Mutating an antibody Fv against a Bacillaceae dienelactone hydrolase family protein

Target sequence: MMKNHNMAIVLVHEIYGVNEHMKYMKEILSKLGIDIICPNLLHKEIPYSYSEEEFAYENFTQNVGFEKGVQQINQVIAELKQQYRRVGVIGFSIGATIAWLCGENKICDFVIGCYGSRIRDFERMSYSYVH

Starting Fv, with heavy (H:) and light (L:) chains each numbered sequentially: VH: EVKLQQSGAELARPGTSVKLSCKASGYTYTSAYFQWIKQRPGQGLEWIGAVSPYDGDTRFSQKFKGKATLTADKSSSTAYMQLSSLSSEDSAVYFCARTRYDITVSDGDFLRYWGQGTSVTVSA VL: DIVMTQSQKFMSTSIGDRVSITCKASQNVYPFLAWYQQKPGQSPKLLIYSASNRYTGVPDRFIGSESGTDFTLTISNMQSEDLADYFCQQSFSSLRAFGAGTKLELK

In silico complex, binder last:
């Protein structure tokens, strides 16, 4: 059993699923030597496009929901805690809400919520840190 | 064992339509898209598009919009591709293919599973 | 749509040679690239996923690498069974794309 891994981060995607933005974030963080997991809460291999925003939002809120999302993310965190000294969660937009709720359960080591405006027009990112 | 079984060879006249099928068995992951690939004789692989058996979502390369219609039937684990307004340029082998997908392997976007291919011949 | 360019349609080689097949993406696809091998009359087979990882059962002589938007499949010590068509495919975008392919032939 390997316990020499220092840190893992769980990414919680936006309403669109694991899209190019999430793939980019995973790649960037992985190059820093951090192991990155981005669970696909939609169970949708090919994500919604940004032009499908209304459908993506309805699907996320109706078929995923915060309770189920938090349950799934917490299960991933618990498994990672068996392998890593520290496990953090970074959530994006509606995924940031899930990340904050996971922080309330106090099983992860830190939570970061990322919020931004529309990427295509203006991107403005805001961050909140807990723990 | 995961298998993709494609329908048999088609011989069609120009201007008509054909409907190809791809049936999956042995999968435990039902949300993976069925992806469709065209290969003309002696030519390379062209990605046509993909359809979700879960929610019916479709994606098409720009070249095949209006040529191909993709559908899926979740209950039978079968995807369909209809090719319309057939011409000699549509004579090819058509493959279906799928990834292995689960919640924690979200970036497994490579085609592990391939059907045997369906030959379509369009002749006068 | 992302365009994948395999600039060499044919490559002549000899048994035992080191062969490199290239593929260039029209934009950054990071490691979201796979290589497939296809022999006449067969379906394509996955060789390399995530730019550099060999799929199960693929010999060690197949080596995938990347540099920016340039991707390379190298076959060290080419064998007769390696005579085939080779295709790259990106999966970064939700619209997938294949390269046009490279056929290995004996000199």
């Amino acid at each position: 059993m390997m316990k020499n891994h220092n840190m893992a981060i769980v990414l919680v995607h936006e309403i669109y699923g694991v899209n190019e933005h999430m793939k980019y974030m995973k790649e960037i963080l992985s190059k820093l030597g951090i192991d990155i997991i981005c669970p696909n809460l939609l169970h949708k291999e090919i994500p919604y496009s940004y032009s499908e925003e209304e459908f993506a939002y309805e699907n996320f809120t109706q078929n995923v929901g915060f309770e189920k999302g938090v349950q799934q993310i917490n299960q991933v965190i618990a498994e990672l805690k068996q392998q890593y000294r520290r496990v953090g969660v970074i959530g994006f937009s509606i995924g940031a809400t899930i990340a904050w709720l996971c922080g309330e359960n106090k099983i992860c080591d830190f939570v970061i919520g990322c919020y931004g405006s529309r990427i295509r027009d203006f991107e403005r990112m805001s961050y909140s840190y807990v723990h | 064992e995961v298998k993709l079984q494609q329908s048999g060879a088609e011989l069609a006249r120009p201007g008509t339509s054909v409907k190809l099928s791809c049936k999956a068995s042995g999968y435990t992951y039902t949300s993976a898209y069925f992806q469709w690939i065209k290969q003309r004789p002696g030519q390379g692989l062209e990605w046509i598009g993909a359809v979700s058996p879960y929610d019916g979502d479709t994606r098409f390369s720009q070249k095949f919009k209006g040529k191909a219609t993709l559908t899926a039937d979740k209950s039978s684990s079968t995807a369909y591709m209809q090719l319309s307004s057939l011409s000699s340029e549509d004579s090819a082998v058509y493959f279906c293919a799928r990834t292995r997908y689960d919640i924690t392997v979200s970036d497994g976007d490579f085609l592990r599973y391939w059907g045997q291919g369906t030959s379509v011949t369009v002749s006068a | 749509d992302i365009v994948m360019t395999q600039s060499q349609k044919f490559m002549s080689t000899s048994i035992g040679d080191r062969v490199s097949i290239t593929c260039k993406a029209s934009q950054n696809v990071y490691p979201f690239l796979a290589w497939y091998q296809q022999k006449p009359g067969q379906s394509p087979k996955l060789l390399i996923y995530s730019a550099s990882n060999r799929y199960t059962g693929v010999p060690d002589r197949f080596i995938g690498s990347e540099s920016g938007t340039d991707f390379t499949l190298t076959i060290s010590n080419m064998q007769s069974e390696d005579l085939a068509d080779y295709f790259c495919q990106q999966s970064f975008s939700s619209l997938r794309a294949f390269g046009a392919g490279t056929k290995l032939e004996l000199k």

None of these binders has been made or assayed; all structures and binding effects are predictions.

Design 1. H:R59S with L:F92Y is strongly disfavored by the calculation. In the starting design, H:Arg59 forms a salt bridge with target Glu52, lies against Ile46 and hydrogen-bonds to the Pro47 backbone, while L:Phe92 rests on target Glu20 and Lys23. The variant has no reliable pose. Serine lacks arginine's reach and charge, a plausible cost, but either mutation could be responsible.

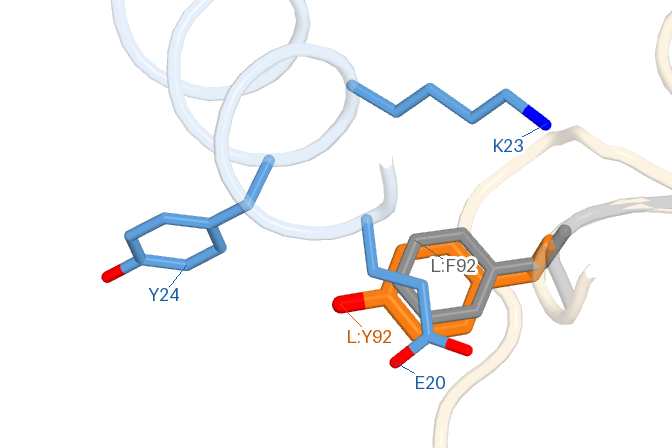
L:F92Y overlaid on the earlier pose near Glu20, Lys23 and Tyr24, with the old side chain gray, the new one orange and target residues blue. Here and below, any dashes link polar atoms that lie close in one sampled model; the text goes by what most predictions agree on, which may be fewer bonds.

Design 2. The calculation strongly disfavors H:A32N with H:A50F. The original alanines only graze the target, H:Ala32 at Glu45 and H:Ala50 at Ile46. Larger side chains may not fit there, though the variant's placement is too uncertain to show this.

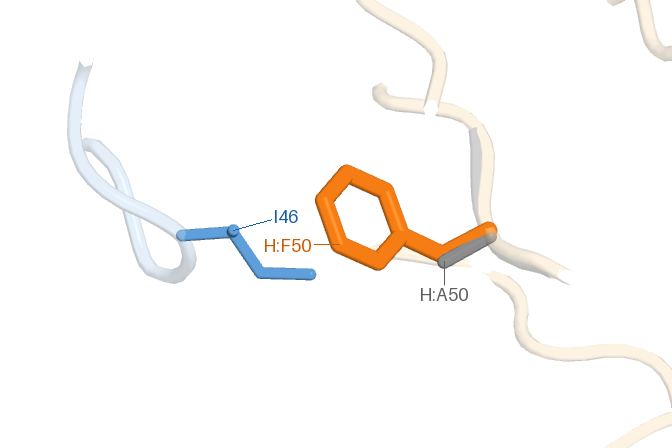
H:A50F overlaid on the earlier pose beside target Ile46.

Design 3. H:T99H with L:S93H leaves the prediction essentially unchanged. H:His99 still packs against target Glu45 but loses the threonine's hydrogen bond, and H:Gln35 now bonds to that glutamate. L:His93 gains packing and a hydrogen bond at target Glu20, while H:Tyr101 lets go of Asn40 and Glu45. Gains and losses may cancel, and the start remains the running best.

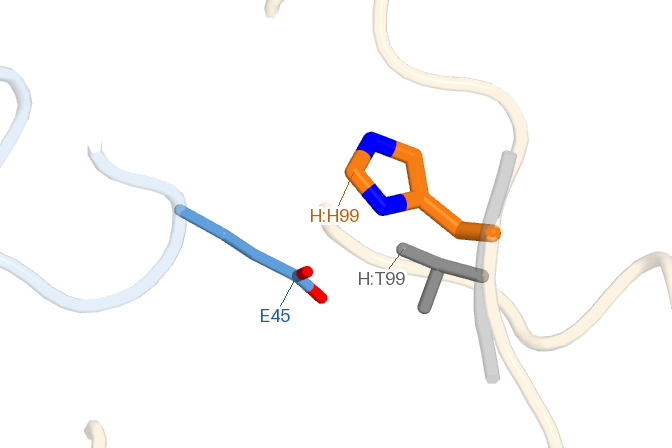
H:T99H beside target Glu45.

Design 4. L:F32L with L:F92Y is heavily disfavored. Both original phenylalanines lie against target Lys23, where flat rings can cover the lysine's hydrocarbon stem. Leucine removes one ring and tyrosine adds a hydroxyl to the other. No dependable pose emerges to distinguish their effects.

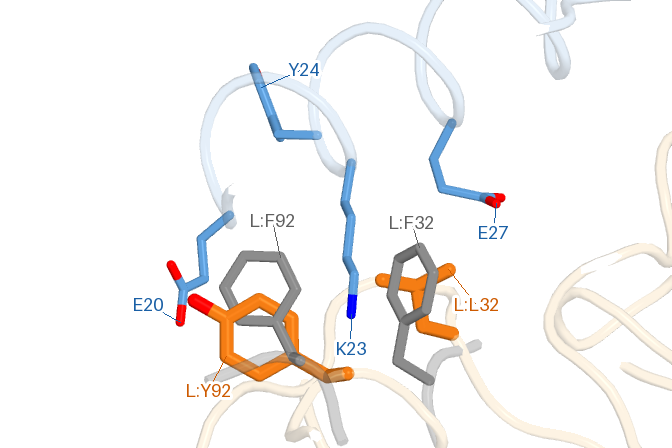
L:F32L and L:F92Y with target Glu20, Lys23, Tyr24 and Glu27.

Design 5. H:S31G with H:T99G is favored by the calculation and becomes the running best. Where serine only brushed the target, H:Gly31 makes a backbone-to-backbone hydrogen bond with Glu45, perhaps helped by glycine's flexibility. H:Gly99 gives up the threonine's hold on Glu45, but L:Arg96 gains a salt bridge to it. H:Thr30 also bonds to target His43, while H:Asp107 loses its salt bridge to Lys26. The benefit may come from this rearrangement around Glu45.

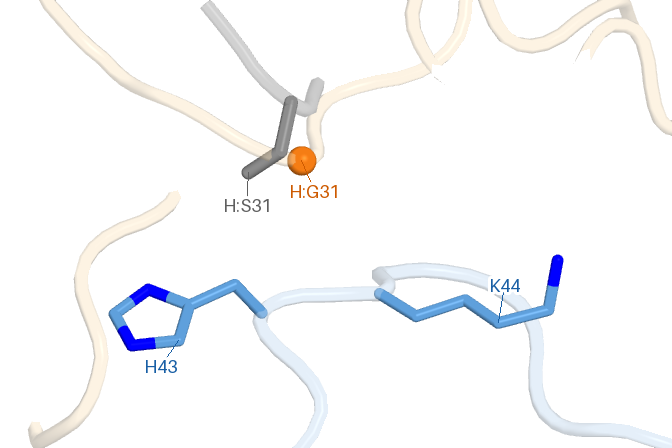
H:S31G near target His43 and Lys44.

Design 6. The calculation favors H:G99I with L:P31Y, and both are carried forward. H:Ile99 restores packing against target Glu45, and L:Tyr31 reaches Lys26 as well as the Glu27 that proline touched. The pose shifts, costing the H:Thr30 bond to His43, the H:Tyr33 bond to the Ile46 backbone and H:Tyr101 packing on Glu45. Better coverage by the larger side chains plausibly outweighs these losses.

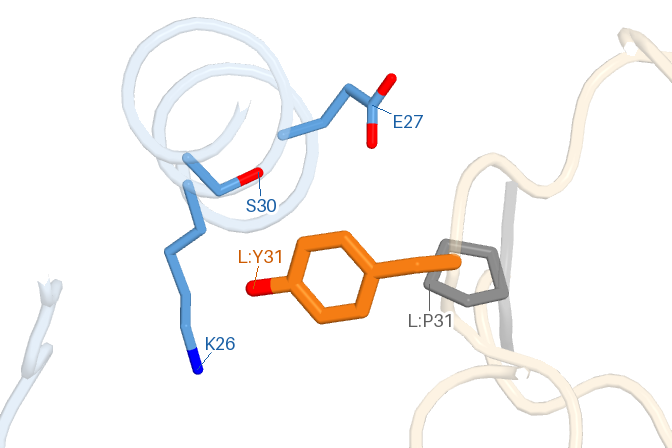
L:P31Y near target Lys26, Glu27 and Ser30.

Design 7. L:Y30F with L:F92L is disfavored against the running best. L:Phe30 keeps the packing on target Tyr24 and Glu27, and L:Leu92 still meets Glu20 and Lys23. The only contact lost is between L:Tyr31 and target Lys26, which offers little explanation for the decline.

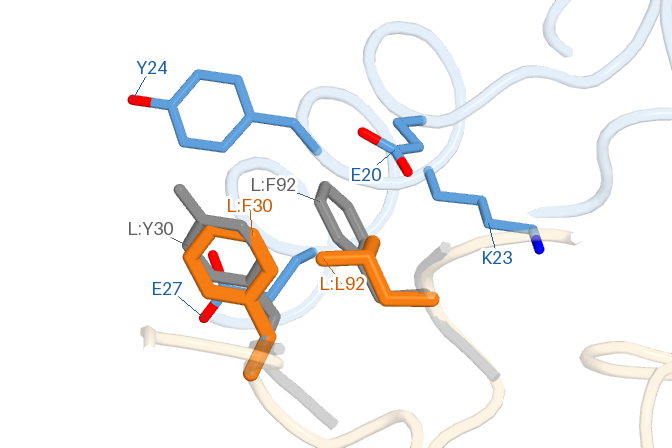
L:Y30F and L:F92L with target Glu20, Lys23, Tyr24 and Glu27.

Design 8. H:Y33F with L:Y31T is neither favored nor disfavored, so design 6 stays the running best. H:Phe33 trades the tyrosine's hydrogen bond to target Lys44 for packing, and keeps its backbone bond to Glu45 and its fit against Glu45 and Ile46. L:Thr31 leaves Lys26 and scarcely reaches Glu27. Neither the H:Tyr33 hydroxyl nor the L:Tyr31 ring appears essential.

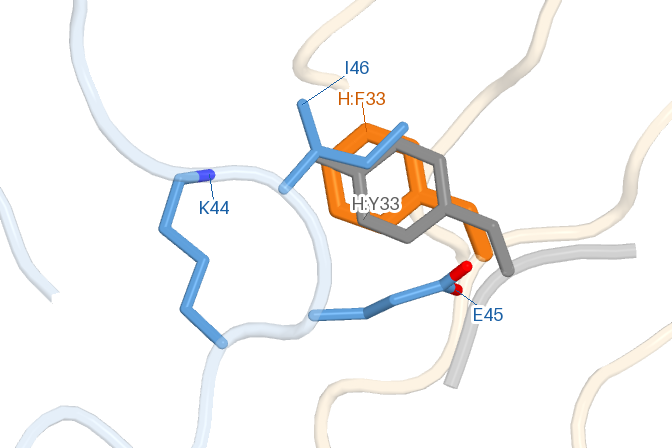
H:Y33F with target Lys44, Glu45 and Ile46.

Design 9. H:I103W with L:S91T is favored, giving a new running best. H:Ile103 packed only on target Pro39, whereas tryptophan spreads across Pro39, Asn40, His43, Gln72 and Val76 and bonds backbone to backbone with Asn40. Nearby, H:Tyr101 settles against His43, H:Thr104 meets Val76 and H:Ser106 hydrogen-bonds to Lys26. L:Thr91 keeps serine's backbone bond to target Lys23. The broad indole ring is the likelier contributor, although the mutations are not separated.

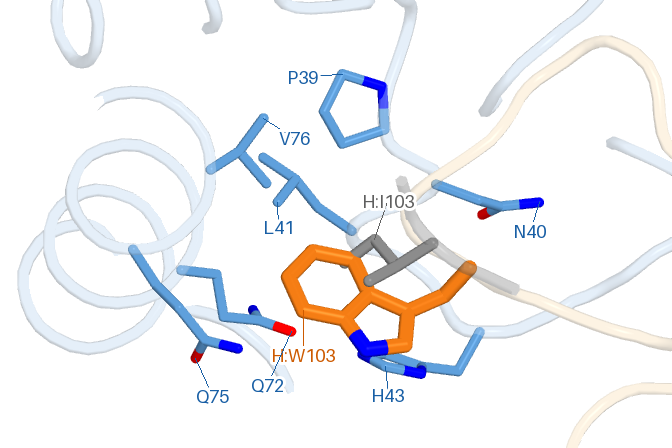
H:I103W among target Pro39, Asn40, His43, Gln72 and Val76.

Design 10. H:R59N with H:I99P is strongly disfavored by the calculation, and no trustworthy pose results. Asparagine is neutral and probably too short to replace arginine at target Ile46, Pro47 and Glu52. Proline constrains the backbone where isoleucine packed on Glu45. As in design 1, loss of H:Arg59 accompanies a large setback.

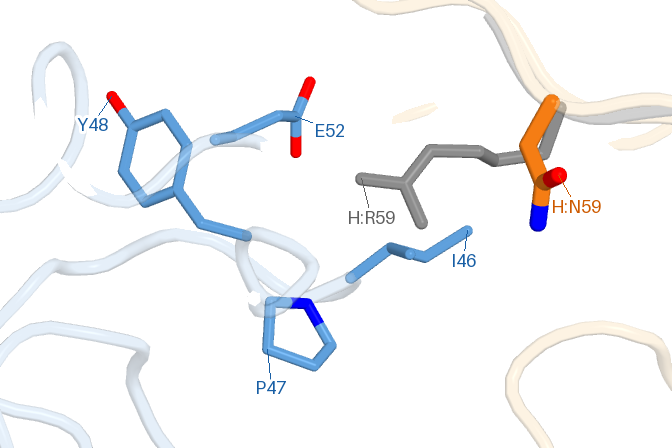
H:R59N overlaid on the earlier pose near target Ile46, Pro47, Tyr48 and Glu52.

Design 11. The calculation disfavors H:G31T with L:Y30L. H:Thr31 bonds to the target His43 backbone in place of glycine's backbone bond with Glu45. L:Leu30 retains Tyr24 and Glu27 and adds Lys23, while L:Tyr31 exchanges packing on Glu27 for a hydrogen bond to Lys26. Other contacts form too, but they may not make up for the lost Glu45 bond or the missing ring at L:30.

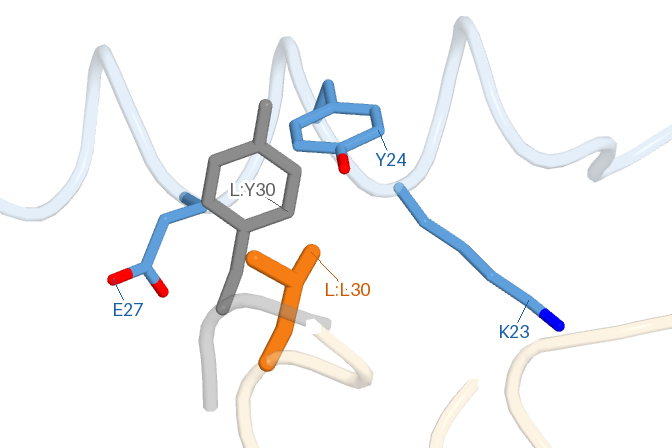
L:Y30L with target Lys23, Tyr24 and Glu27.

Design 12. H:I99P with L:F32Y comes out about level with the running best and is not kept. H:Pro99 still packs on target Glu45, and L:Tyr32 stays against Lys23 while adding a hydrogen bond to its backbone. H:Tyr101 gains a bond to Asn40 but loses packing on His43, and H:Asp109 approaches the like-charged Glu45. Since proline is tolerated here, H:R59N becomes the main suspect in design 10.

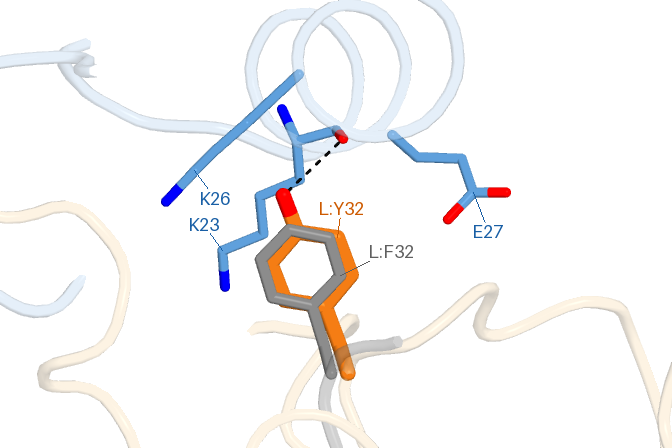
L:F32Y near target Lys23, Lys26 and Glu27.

Design 13. L:F32Q with L:F92Y is disfavored by the calculation. L:Gln32 still touches target Lys23, and L:Tyr92 keeps the phenylalanine's contacts while adding a hydrogen bond to the Glu20 backbone. The contacts do not account for the result. Glutamine may cover the lysine less well than a ring, but L:F92Y also appears in the disfavored designs 1 and 4.

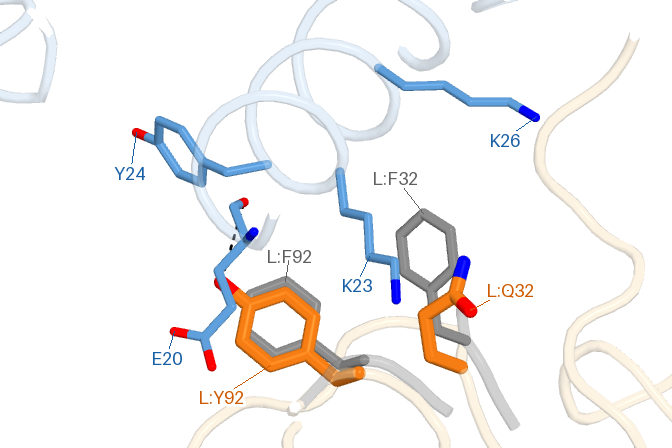
L:F32Q and L:F92Y with target Glu20, Lys23, Tyr24 and Lys26.

Design 14. H:T30S with L:Y31D makes no appreciable difference to the prediction, and the running best stands. H:Ser30, like threonine, only skims target His43. L:Asp31 replaces packing on target Glu27 with a nearby like charge, and H:Asp107 loses its salt bridge to Lys26. That these apparent costs are absorbed again suggests L:31 is permissive.

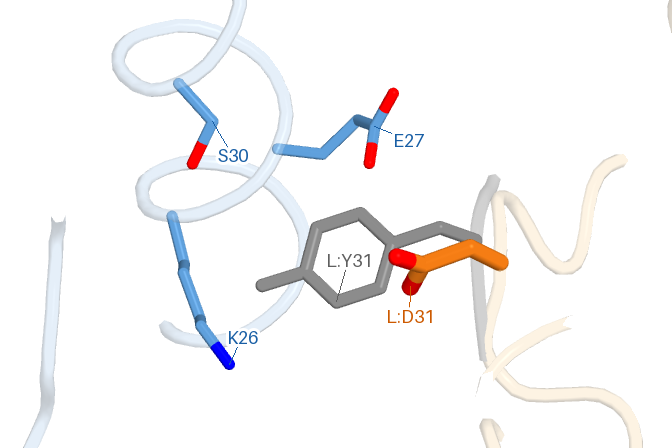
L:Y31D near target Lys26, Glu27 and Ser30.

Design 15. H:W103I with L:Y31P, restoring two starting residues, is disfavored. H:Ile103 touches only target Pro39, and the contacts that H:Tyr101, H:Thr104 and H:Ser106 gained in design 9 disappear. L:Pro31 packs on Glu27 as tyrosine did. Given the tolerance at L:31, losing tryptophan is the more probable cause.

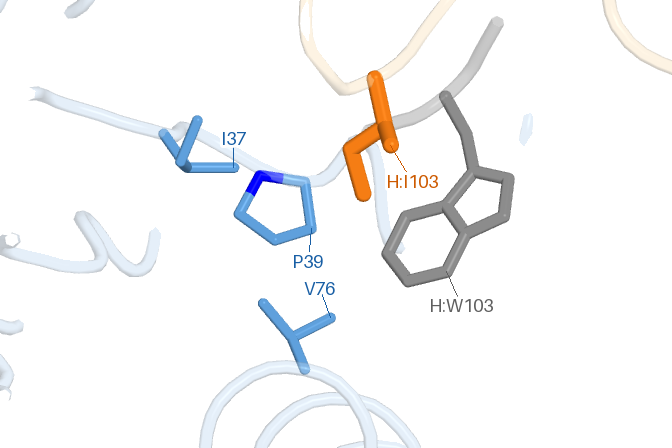
H:W103I near target Ile37, Pro39 and Val76, with the old binder overlaid on the new pose.

Design 16. The calculation strongly disfavors H:D57E with L:F32L. H:Glu57 keeps the salt bridge to target Lys44 and remains near Glu52, but H:Asp55 loses its own bridge to Lys44, perhaps because the longer neighbor disturbs the arrangement. L:Leu32 still meets target Lys23, while H:Ser106 loses its bond to Lys26. L:F32L also features in design 4, so either mutation could contribute.

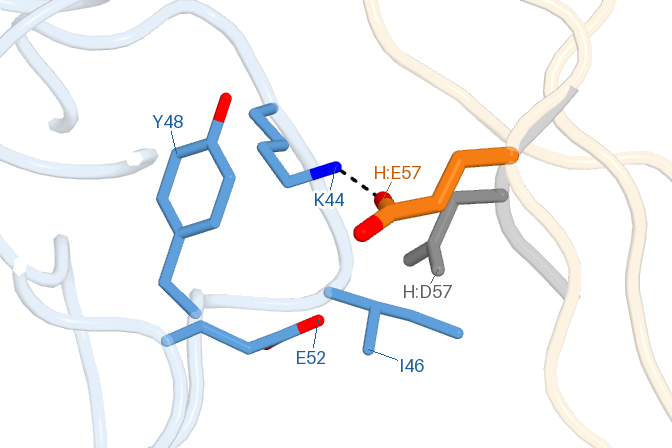
H:D57E with target Lys44, Ile46, Tyr48 and Glu52.

The overall best is design 9, carrying H:S31G, H:T99I, H:I103W, L:P31Y and L:S91T. The calculation strongly favors it over the start and places it on the target with confidence.

Final sequence: VH: EVKLQQSGAELARPGTSVKLSCKASGYTYTGAYFQWIKQRPGQGLEWIGAVSPYDGDTRFSQKFKGKATLTADKSSSTAYMQLSSLSSEDSAVYFCARIRYDWTVSDGDFLRYWGQGTSVTVSA VL: DIVMTQSQKFMSTSIGDRVSITCKASQNVYYFLAWYQQKPGQSPKLLIYSASNRYTGVPDRFIGSESGTDFTLTISNMQSEDLADYFCQQTFSSLRAFGAGTKLELK

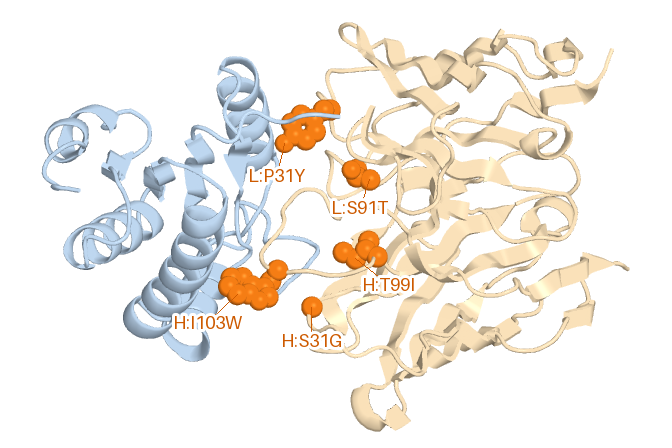
The final complex, with the target pale blue, the binder pale orange and side chains that differ from the start as orange spheres.

Along the target loop from Lys44 to Glu52, the predictions favor complementary charges and close backbone contact. H:Asp55 and H:Asp57 pair with Lys44, the long H:Arg59 reaches Glu52, and L:Arg96 pairs with Glu45. H:Gly31 bonds to the Glu45 backbone, with an aromatic ring at H:33 covering Glu45 and Ile46. Over the neighboring patch of Pro39, Asn40, His43, Gln72 and Val76, they favor a broad ring, H:Trp103.

On the target helix, the predictions favor aromatic residues at L:32 and L:92 against Lys23, tyrosine at L:30 against Tyr24 and Glu27, and H:Asp109 and H:Asp107 opposite Lys23 and Lys26. H:99 and L:31 accept varied side chains. The changes to avoid, each seen only in paired mutations, are shortening H:Arg59, lengthening H:Asp57, enlarging H:Ala32 and H:Ala50 together, removing the ring at H:103 or L:32, and replacing H:Gly31, L:Tyr30 or L:Phe92.